Designing an antibody Fv against a bacterial acyl carrier protein

Target, an acyl carrier protein from Bacteria candidate phyla: MASIEERVRDLVIEQLGVKPEDVTPEASFIDDLGADSLDTVELVMAFEEAFDLEIPDEDAEKMVTVGDAVKYLESRQTS

Starting Fv: VH: EVKLVESGGGLVKPGGSLKLSCTASGITVGEYGMSWVRQIPEKRLEWVASIESGGGTYYPDSVKGRFTISRDNVRNILYLQMSSLRSEDTALYYCARGRFFKYWGQGTLVTVSS VL: DIVMTQAAFSNPVTLGTSASISCRSTKSLLRSNGRSPLYWYLQKPGQSPQLLIYQGSMRFSGVPDRFSSSGSGTDFTLRISRVEAEDVGVYYCAQSLGYPATFGGGTKLEIK

In silico complex, binder last:
């Protein structure tokens, strides 16, 4: 079973069309990975579907980096 | 489960006004973008309004200045205020989550006729 | 505005065989990331539309893997393998590159 971090990295690579080596926990979606506003909304929807949850826009706005997204999704998967 | 239920449709004369409501459960409408999409009976779909979680609103030229999207975050209701209605506004009006219409309600019928 | 074009009817298909539904845009939807913001919706008889495919090729939750979408730029195809009776309805494509989002006219899937 892939870890949440691995699943997030895979989605980011696929959705943003970026190199795997550029997808680090510190990488900013906008500043480092080149996401525009459409890319970020679509990426959030991909997270919602992959992790079976609804992500409020306020929470999505706090996910600036790949690491932020991993931490958020880990916190929502508290089974 | 996310559920959207529209109401407030009916028969109205040209030039009239009508306010549609969309009651949400399973999501808080203030936390997401929300949209209205209409369907001319048995025909095409047309986006008619969106409101972003931050409050920004967007409309196509066909309804701009006549329709106003708004919401009541306490009661969890999305609204569409329609004025200066025309026969071409006759449609089934759906509320939907987001600009990509992730979830849809059942629709409420608006008929504009003399 | 970007115009989305669909034929009003598919060629009728036999249950258990494949169907294809085409959608064409007047402007390329291809983005620098290689994806196109194309969406597919199904409206079953008497129901509201429901999302099937987002971001050009991603299946929405609960959509069977016999639904797939391909294409990029201006030409897109929704393919349904092993068509079932409950697949009957009208299929709409839509683009959301920016405002306004626009829909195709819908293609009715017919079964022989």

The site was acidic and largely helical, running from the target's Glu14 and Gln15 through Asp36, Asp39, Glu42, Glu48 and Glu49 to Glu54 and Asp57, with a nonpolar patch at Leu38, Val41 and Met45. The light chain mainly faced the stretch up to Glu49. The heavy chain shared the patch and covered Glu48 and the segment from Glu54 to Asp57.

Antibody residues are labelled heavy or light and numbered sequentially along each chain; unlabelled residues are the target's. Every structure and every effect on binding described here came from computation, not experiment.

1. Light Ser32→Arg and light Met58→Lys improved predicted binding, and this variant became the working design. Light Met58 had only grazed Glu14 and Gln15, whereas the lysine formed a salt bridge with Glu14. Light Ser32 had made no steady contact, and the arginine just reached Gly34 and Asp39. Both swaps brought positive charge toward carboxylates, a plausible source of their joint benefit.

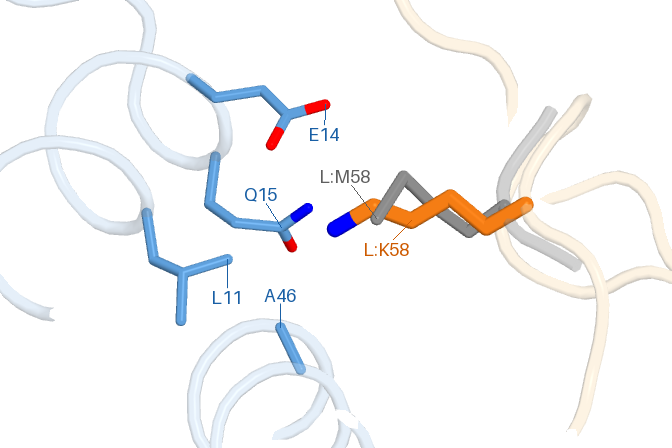
Light Met58→Lys near target Glu14 and Gln15, with the old side chain gray, the new one orange and target residues blue. Each close-up shows one of several predicted models, with close polar atoms joined by dashes; a bond that most other predictions lack is treated as absent in the text.

2. Light Pro37→Ser with light Phe60→Trp ranked better, and both were carried forward. Light 37 traded a nonpolar contact with Leu38 for a hydrogen bond to Glu42. Light Phe60 had rested on Glu49, and the larger indole covered Met45 too. Nearby, light Arg31 gained a salt bridge to Glu42 and light Arg32 one to Asp39, so part of the gain may have been indirect.

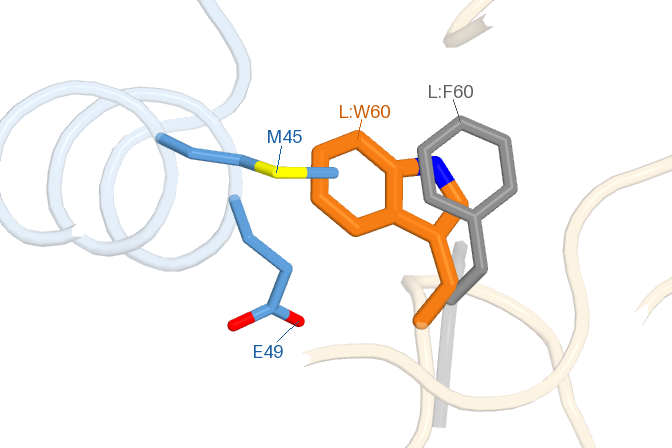
Light Phe60→Trp beside target Met45 and Glu49.

3. Light Tyr54→Arg and light Lys58→Glu were computed to be highly unfavorable. No reliable pose emerged. Light Tyr54, a framework residue, had lain against Met45 and Glu49 and hydrogen-bonded to the latter, while light Lys58 had engaged Glu14 and Gln15. Losing the ring and pointing a carboxylate at Glu14 could each have been costly.

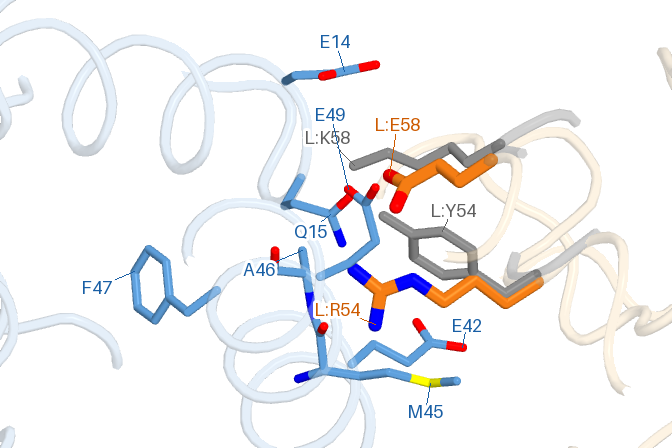
Light Tyr54→Arg and light Lys58→Glu, laid onto the earlier pose, with target Glu14, Gln15, Met45 and Glu49.

4. Heavy Tyr32→Gln with light Arg32→Trp ranked far worse. The complex could not be modelled with confidence, leaving only the old contacts to reason from. Heavy Tyr32 had spread across Glu54, Ile55 and Pro56. Light Arg32 had paired with Asp39 and hydrogen-bonded to the backbone of Leu16, Leu33 and Gly34. Glutamine lacks the broad ring of the former, and tryptophan the charge of the latter.

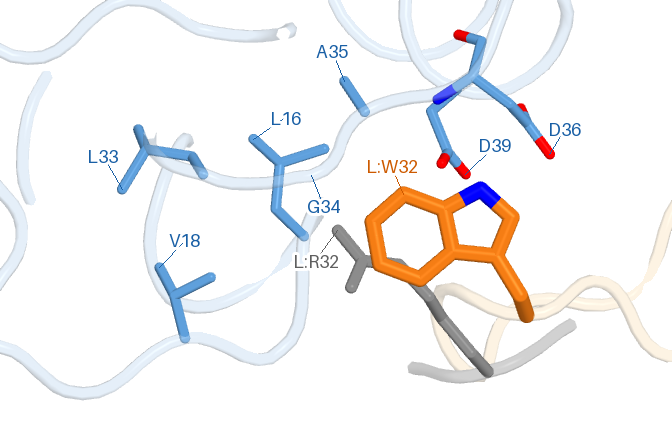
Light Arg32→Trp, superimposed on the earlier pose, near target Leu16, Leu33, Gly34 and Asp39.

5. The predicted effect of heavy Arg97→Leu and heavy Phe100→Val was strongly negative. Leucine gave up the arginine's salt bridges to Glu48 and Glu54 and made no lasting contact. Valine still touched Val41 and Met45 but fell short of Leu38. Heavy Ser53 also let go of Asp57. CDR-H3 had thus lost both charge pairing and nonpolar reach, and their costs could not be separated.

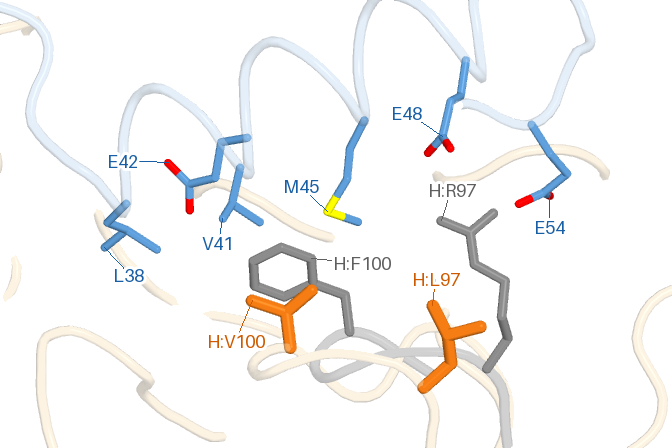
Heavy Arg97→Leu and heavy Phe100→Val facing target Leu38, Val41, Met45, Glu48 and Glu54.

6. Heavy Tyr103→Leu and light Arg32→Ile underperformed in silico. Heavy Tyr103 had leaned on Glu54 and hydrogen-bonded to it, and light Arg32 had held Asp39 and the neighboring backbone. Neither replacement kept a steady contact, probably because aliphatic side chains offer no donors to these oxygens.

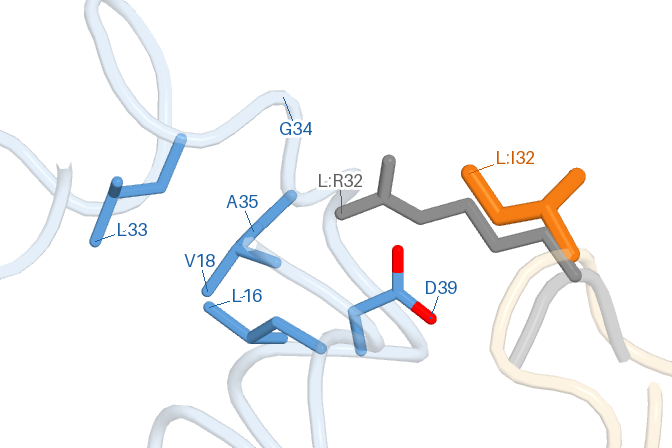
Light Arg32→Ile near target Leu16, Leu33, Gly34 and Asp39.

7. With light Arg32→Lys and light Lys58→Tyr, predicted binding was reduced. Lysine at light 32 kept the Asp39 salt bridge and the bond to Gly34, but not those to Leu16 and Leu33. Tyrosine at light 58 hydrogen-bonded to Glu14 and Gln15 but could not form a salt bridge. The guanidinium's wider bonding, the charge at light 58, or both may have mattered.

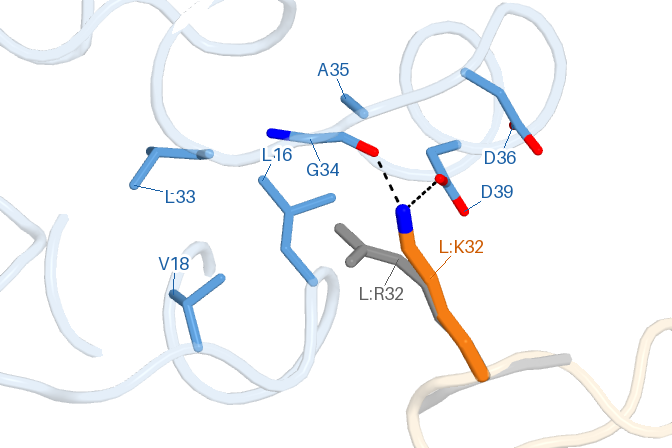
Light Arg32→Lys beside target Leu16, Leu33, Gly34 and Asp39.

8. Light Arg32→Ser and light Lys58→Met, restoring the starting residues, ranked much worse. Serine made no stable contact, and methionine merely lay against Glu14, so the salt bridges to Asp39 and Glu14 disappeared. Hydrogen bonds from light Ser37 to Glu42 and light Tyr54 to Glu49 went too. This supported the value of the basic pair without apportioning it.

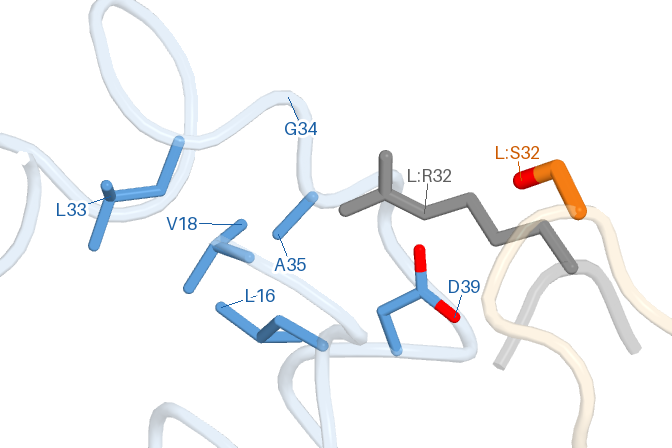
Light Arg32→Ser with target Leu16, Gly34 and Asp39.

9. Light Tyr39→Arg with light Lys58→Ile underperformed badly in silico. The arginine exchanged the tyrosine's contact with Met45 for a salt bridge to Glu42, while isoleucine only brushed Glu14 and Gln15. Light Arg32 also lost its bridge to Asp39, and light Tyr54 its contact with Met45 and bond to Glu49. The new ion pair apparently could not offset these losses.

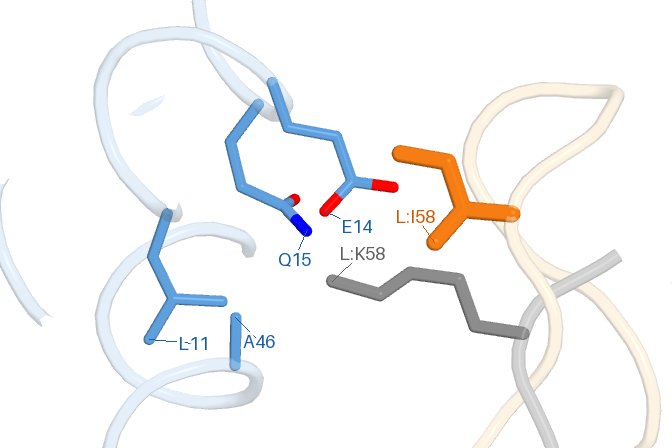
Light Lys58→Ile near target Glu14 and Gln15.

10. Heavy Glu31→Asp and light Leu30→Glu outperformed the working design in silico and were adopted. Heavy 31 kept its contact with Pro56 and its backbone hydrogen bond to Asp57, and light 30 had no steady contact before or after. Light Arg32 settled against Leu16 and Asp39 while shedding backbone bonds, and light Asn33 switched from the Gln15 backbone to that of Glu14. These shifts did not clearly explain the gain.

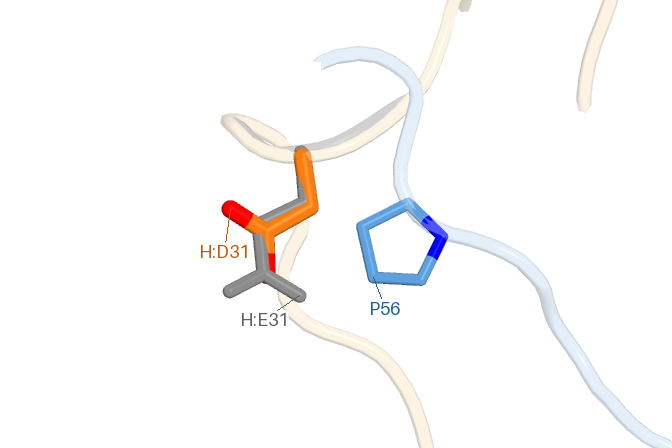
Heavy Glu31→Asp next to target Pro56.

11. Light Tyr39→Phe and light Tyr54→Trp were computed to be unfavorable. Phenylalanine no longer held the contact with Met45. Tryptophan still covered Met45 and Ala46 but lost Glu49, hydrogen bond included. Both swaps preserved aromaticity and removed a hydroxyl, suggesting that a ring alone was not enough at one or both positions.

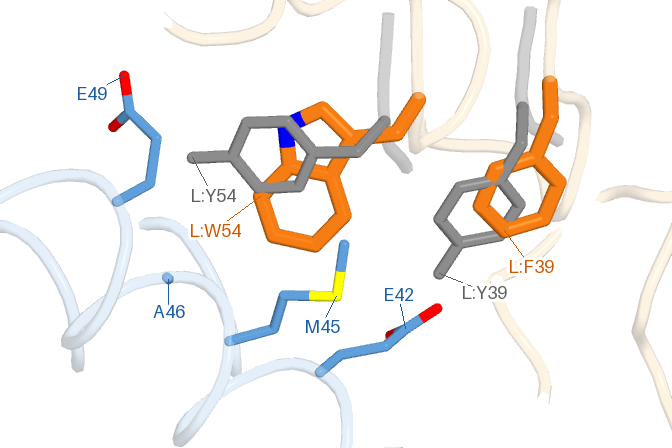
Light Tyr39→Phe and light Tyr54→Trp around target Met45, Ala46 and Glu49.

12. Light Arg32→Leu with light Ser61→Asp sharply reduced predicted binding. The variant had no trustworthy pose. Leucine could not supply the arginine's bonds to Asp39 and Gly34. Light Ser61 had hydrogen-bonded to both the backbone and side chain of Glu49, where an aspartate would be expected to meet repulsion.

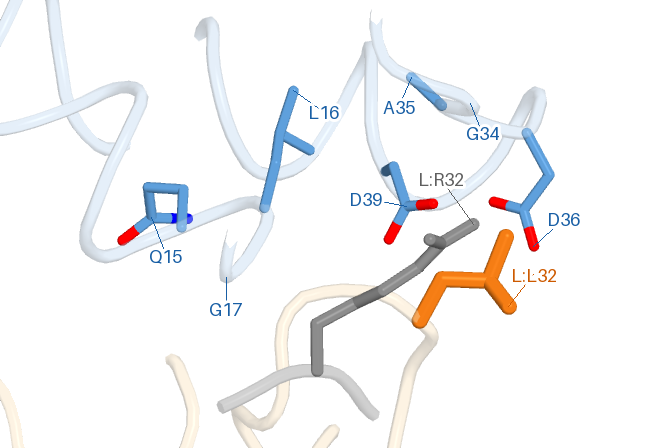
Light Arg32→Leu, placed on the earlier pose, near target Leu16, Gly34 and Asp39.

13. Heavy Tyr32→Ala and light Asn33→Arg had a large negative predicted effect. Alanine abandoned Glu54, Ile55 and Pro56 and only skimmed Asp57. The arginine still touched Gly17 but lost the asparagine's bond to the Glu14 backbone and found no salt bridge. Heavy Tyr103 also released Glu54, and heavy Arg97 released Glu48, hinting that the missing ring had supported its neighbors.

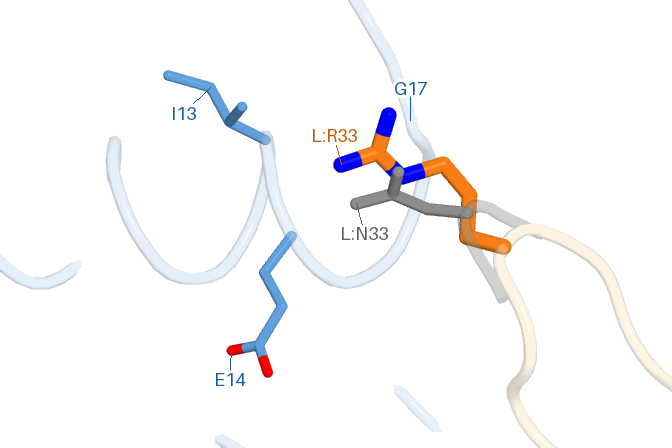
Light Asn33→Arg beside target Glu14 and Gly17.

14. Heavy Arg99→Tyr with heavy Tyr103→Arg ranked worse. Heavy 99 went from glancing contact with Leu38 and Val41 to nothing steady. At heavy 103, a salt bridge to Glu54 replaced the tyrosine's hydrogen bond and packing. Heavy Arg97 and heavy Lys102 already paired with Glu54, so further charge may have added little, though the other swap could also account for the decline.

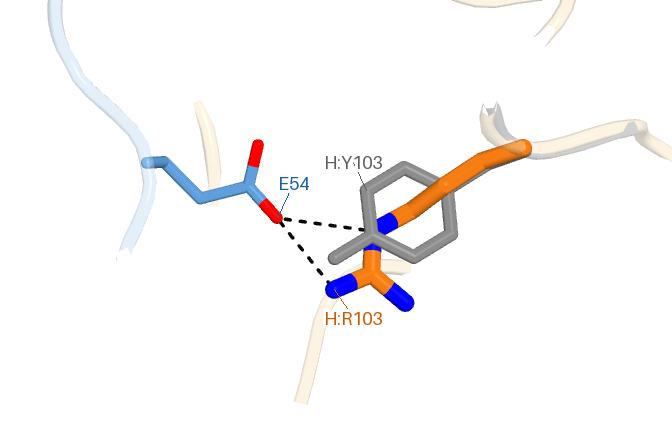
Heavy Tyr103→Arg facing target Glu54.

15. Light Tyr54→Asn and light Ser96→Leu were computed to be strongly unfavorable. Asparagine retained none of the tyrosine's contacts with Met45, Ala46 and Glu49, and light Tyr39 lost Met45 as well. Light 96 was at the fringe of Leu38 with either side chain. The contacts pointed to the lost ring as the likelier cause.

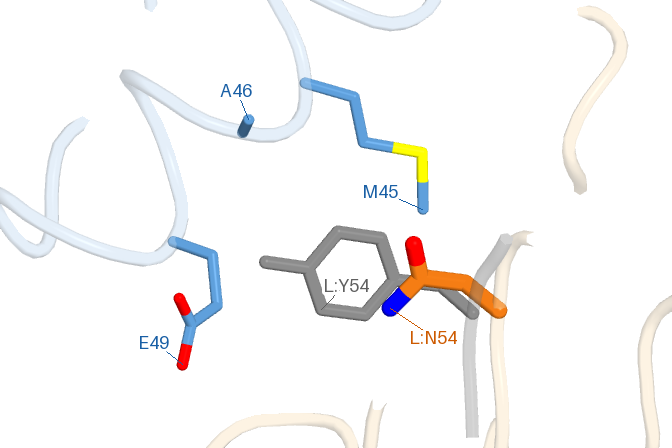
Light Tyr54→Asn opposite target Met45, Ala46 and Glu49.

16. Heavy Asp31→His and light Gln55→Asn left predicted binding essentially unchanged, and the working design stayed as it was. Histidine kept the Pro56 contact and the bond to Asp57, a main-chain interaction that needs no particular side chain. The shorter amide at light 55 still lay against Glu42 and hydrogen-bonded to its backbone and to Gln15. Both positions seemed tolerant of these swaps.

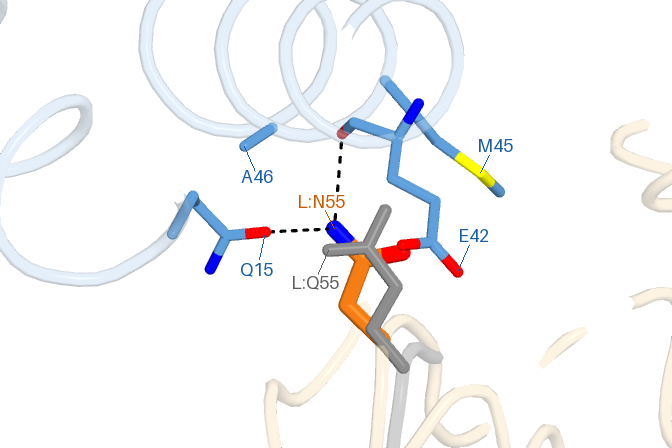
Light Gln55→Asn near target Gln15 and Glu42.

17. Heavy Tyr103→Phe with light Arg31→Tyr ranked far worse. Without its hydroxyl, heavy 103 made no steady contact with Glu54. Light Arg31 had lain against Leu38 and bridged Asp36, Asp39 and Glu42; the tyrosine touched Met45 instead. Light Arg35 also lost its bridge to Asp39. Leaving this acidic cluster poorly compensated was a plausible contributor.

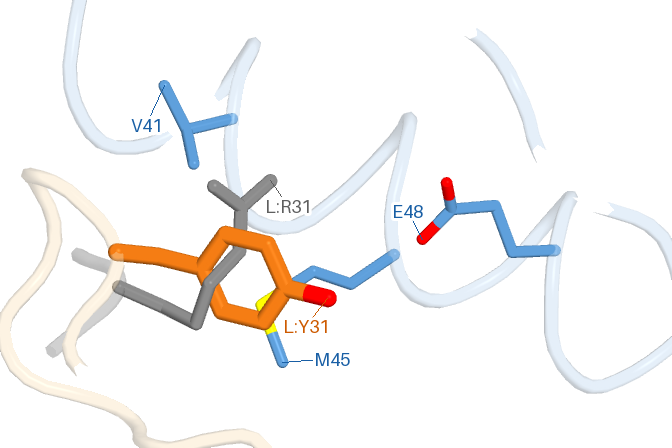
Light Arg31→Tyr, with the old binder laid onto the new pose, near target Val41, Met45 and Glu48.

18. Light Ser37→Leu and light Tyr54→Pro greatly underperformed in silico. No dependable pose was obtained. Light Ser37 had been only marginally in touch with Glu42, and leucine would add nonpolar bulk beside that carboxylate. Proline removed the ring and hydroxyl that had engaged Met45, Ala46 and Glu49, and might also have distorted the backbone leading into CDR-L2.

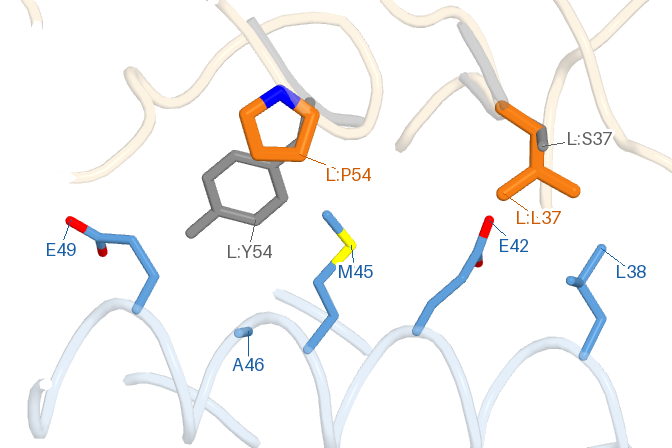
Light Ser37→Leu and light Tyr54→Pro, overlaid on the earlier pose, with target Glu42, Met45, Ala46 and Glu49.

The best design overall came from trial 10 and ranked far better than the start, with a confidently predicted interface. It carried heavy Asp31 and light Glu30, Arg32, Ser37, Lys58 and Trp60.

Final Fv: VH: EVKLVESGGGLVKPGGSLKLSCTASGITVGDYGMSWVRQIPEKRLEWVASIESGGGTYYPDSVKGRFTISRDNVRNILYLQMSSLRSEDTALYYCARGRFFKYWGQGTLVTVSS VL: DIVMTQAAFSNPVTLGTSASISCRSTKSLERRNGRSSLYWYLQKPGQSPQLLIYQGSKRWSGVPDRFSSSGSGTDFTLRISRVEAEDVGVYYCAQSLGYPATFGGGTKLEIK

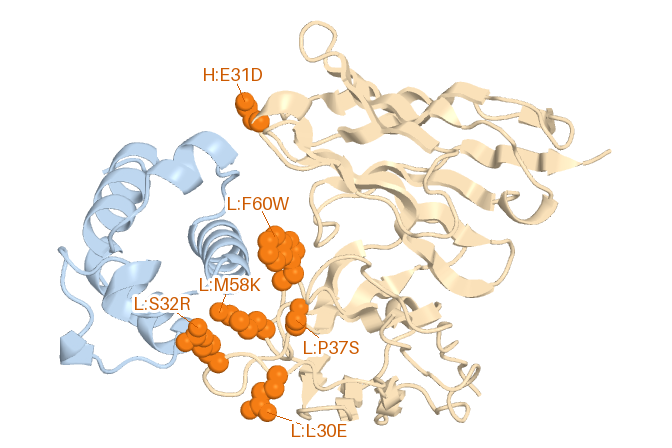
The final complex, with the target pale blue, the Fv pale orange and side chains that differ from the start as orange spheres.

Since every swap was made in a pair, the preferences at single positions remain inferences. The predictions favored basic side chains placed against specific carboxylates: light Arg31, Arg32 and Arg35 around the Asp36, Asp39 and Glu42 cluster, light Lys58 at Glu14, and heavy Arg97 and Lys102 at Glu48 and Glu54. They favored aromatic cover for Met45 and its surroundings from light Tyr39, Tyr54 and Trp60 and heavy Phe100, and for Glu54 to Pro56 from heavy Tyr32. Hydroxyls suited light 54 and 61 at Glu49 and heavy 103 at Glu54, while heavy 31 and light 55 allowed some latitude.

The predictions argued against removing those charges, shrinking the rings, or putting acids at light 58 or 61, opposite target glutamates. Nor did they reward positive charge indiscriminately: every variant that traded an interface tyrosine for arginine ranked lower, even when a new salt bridge formed.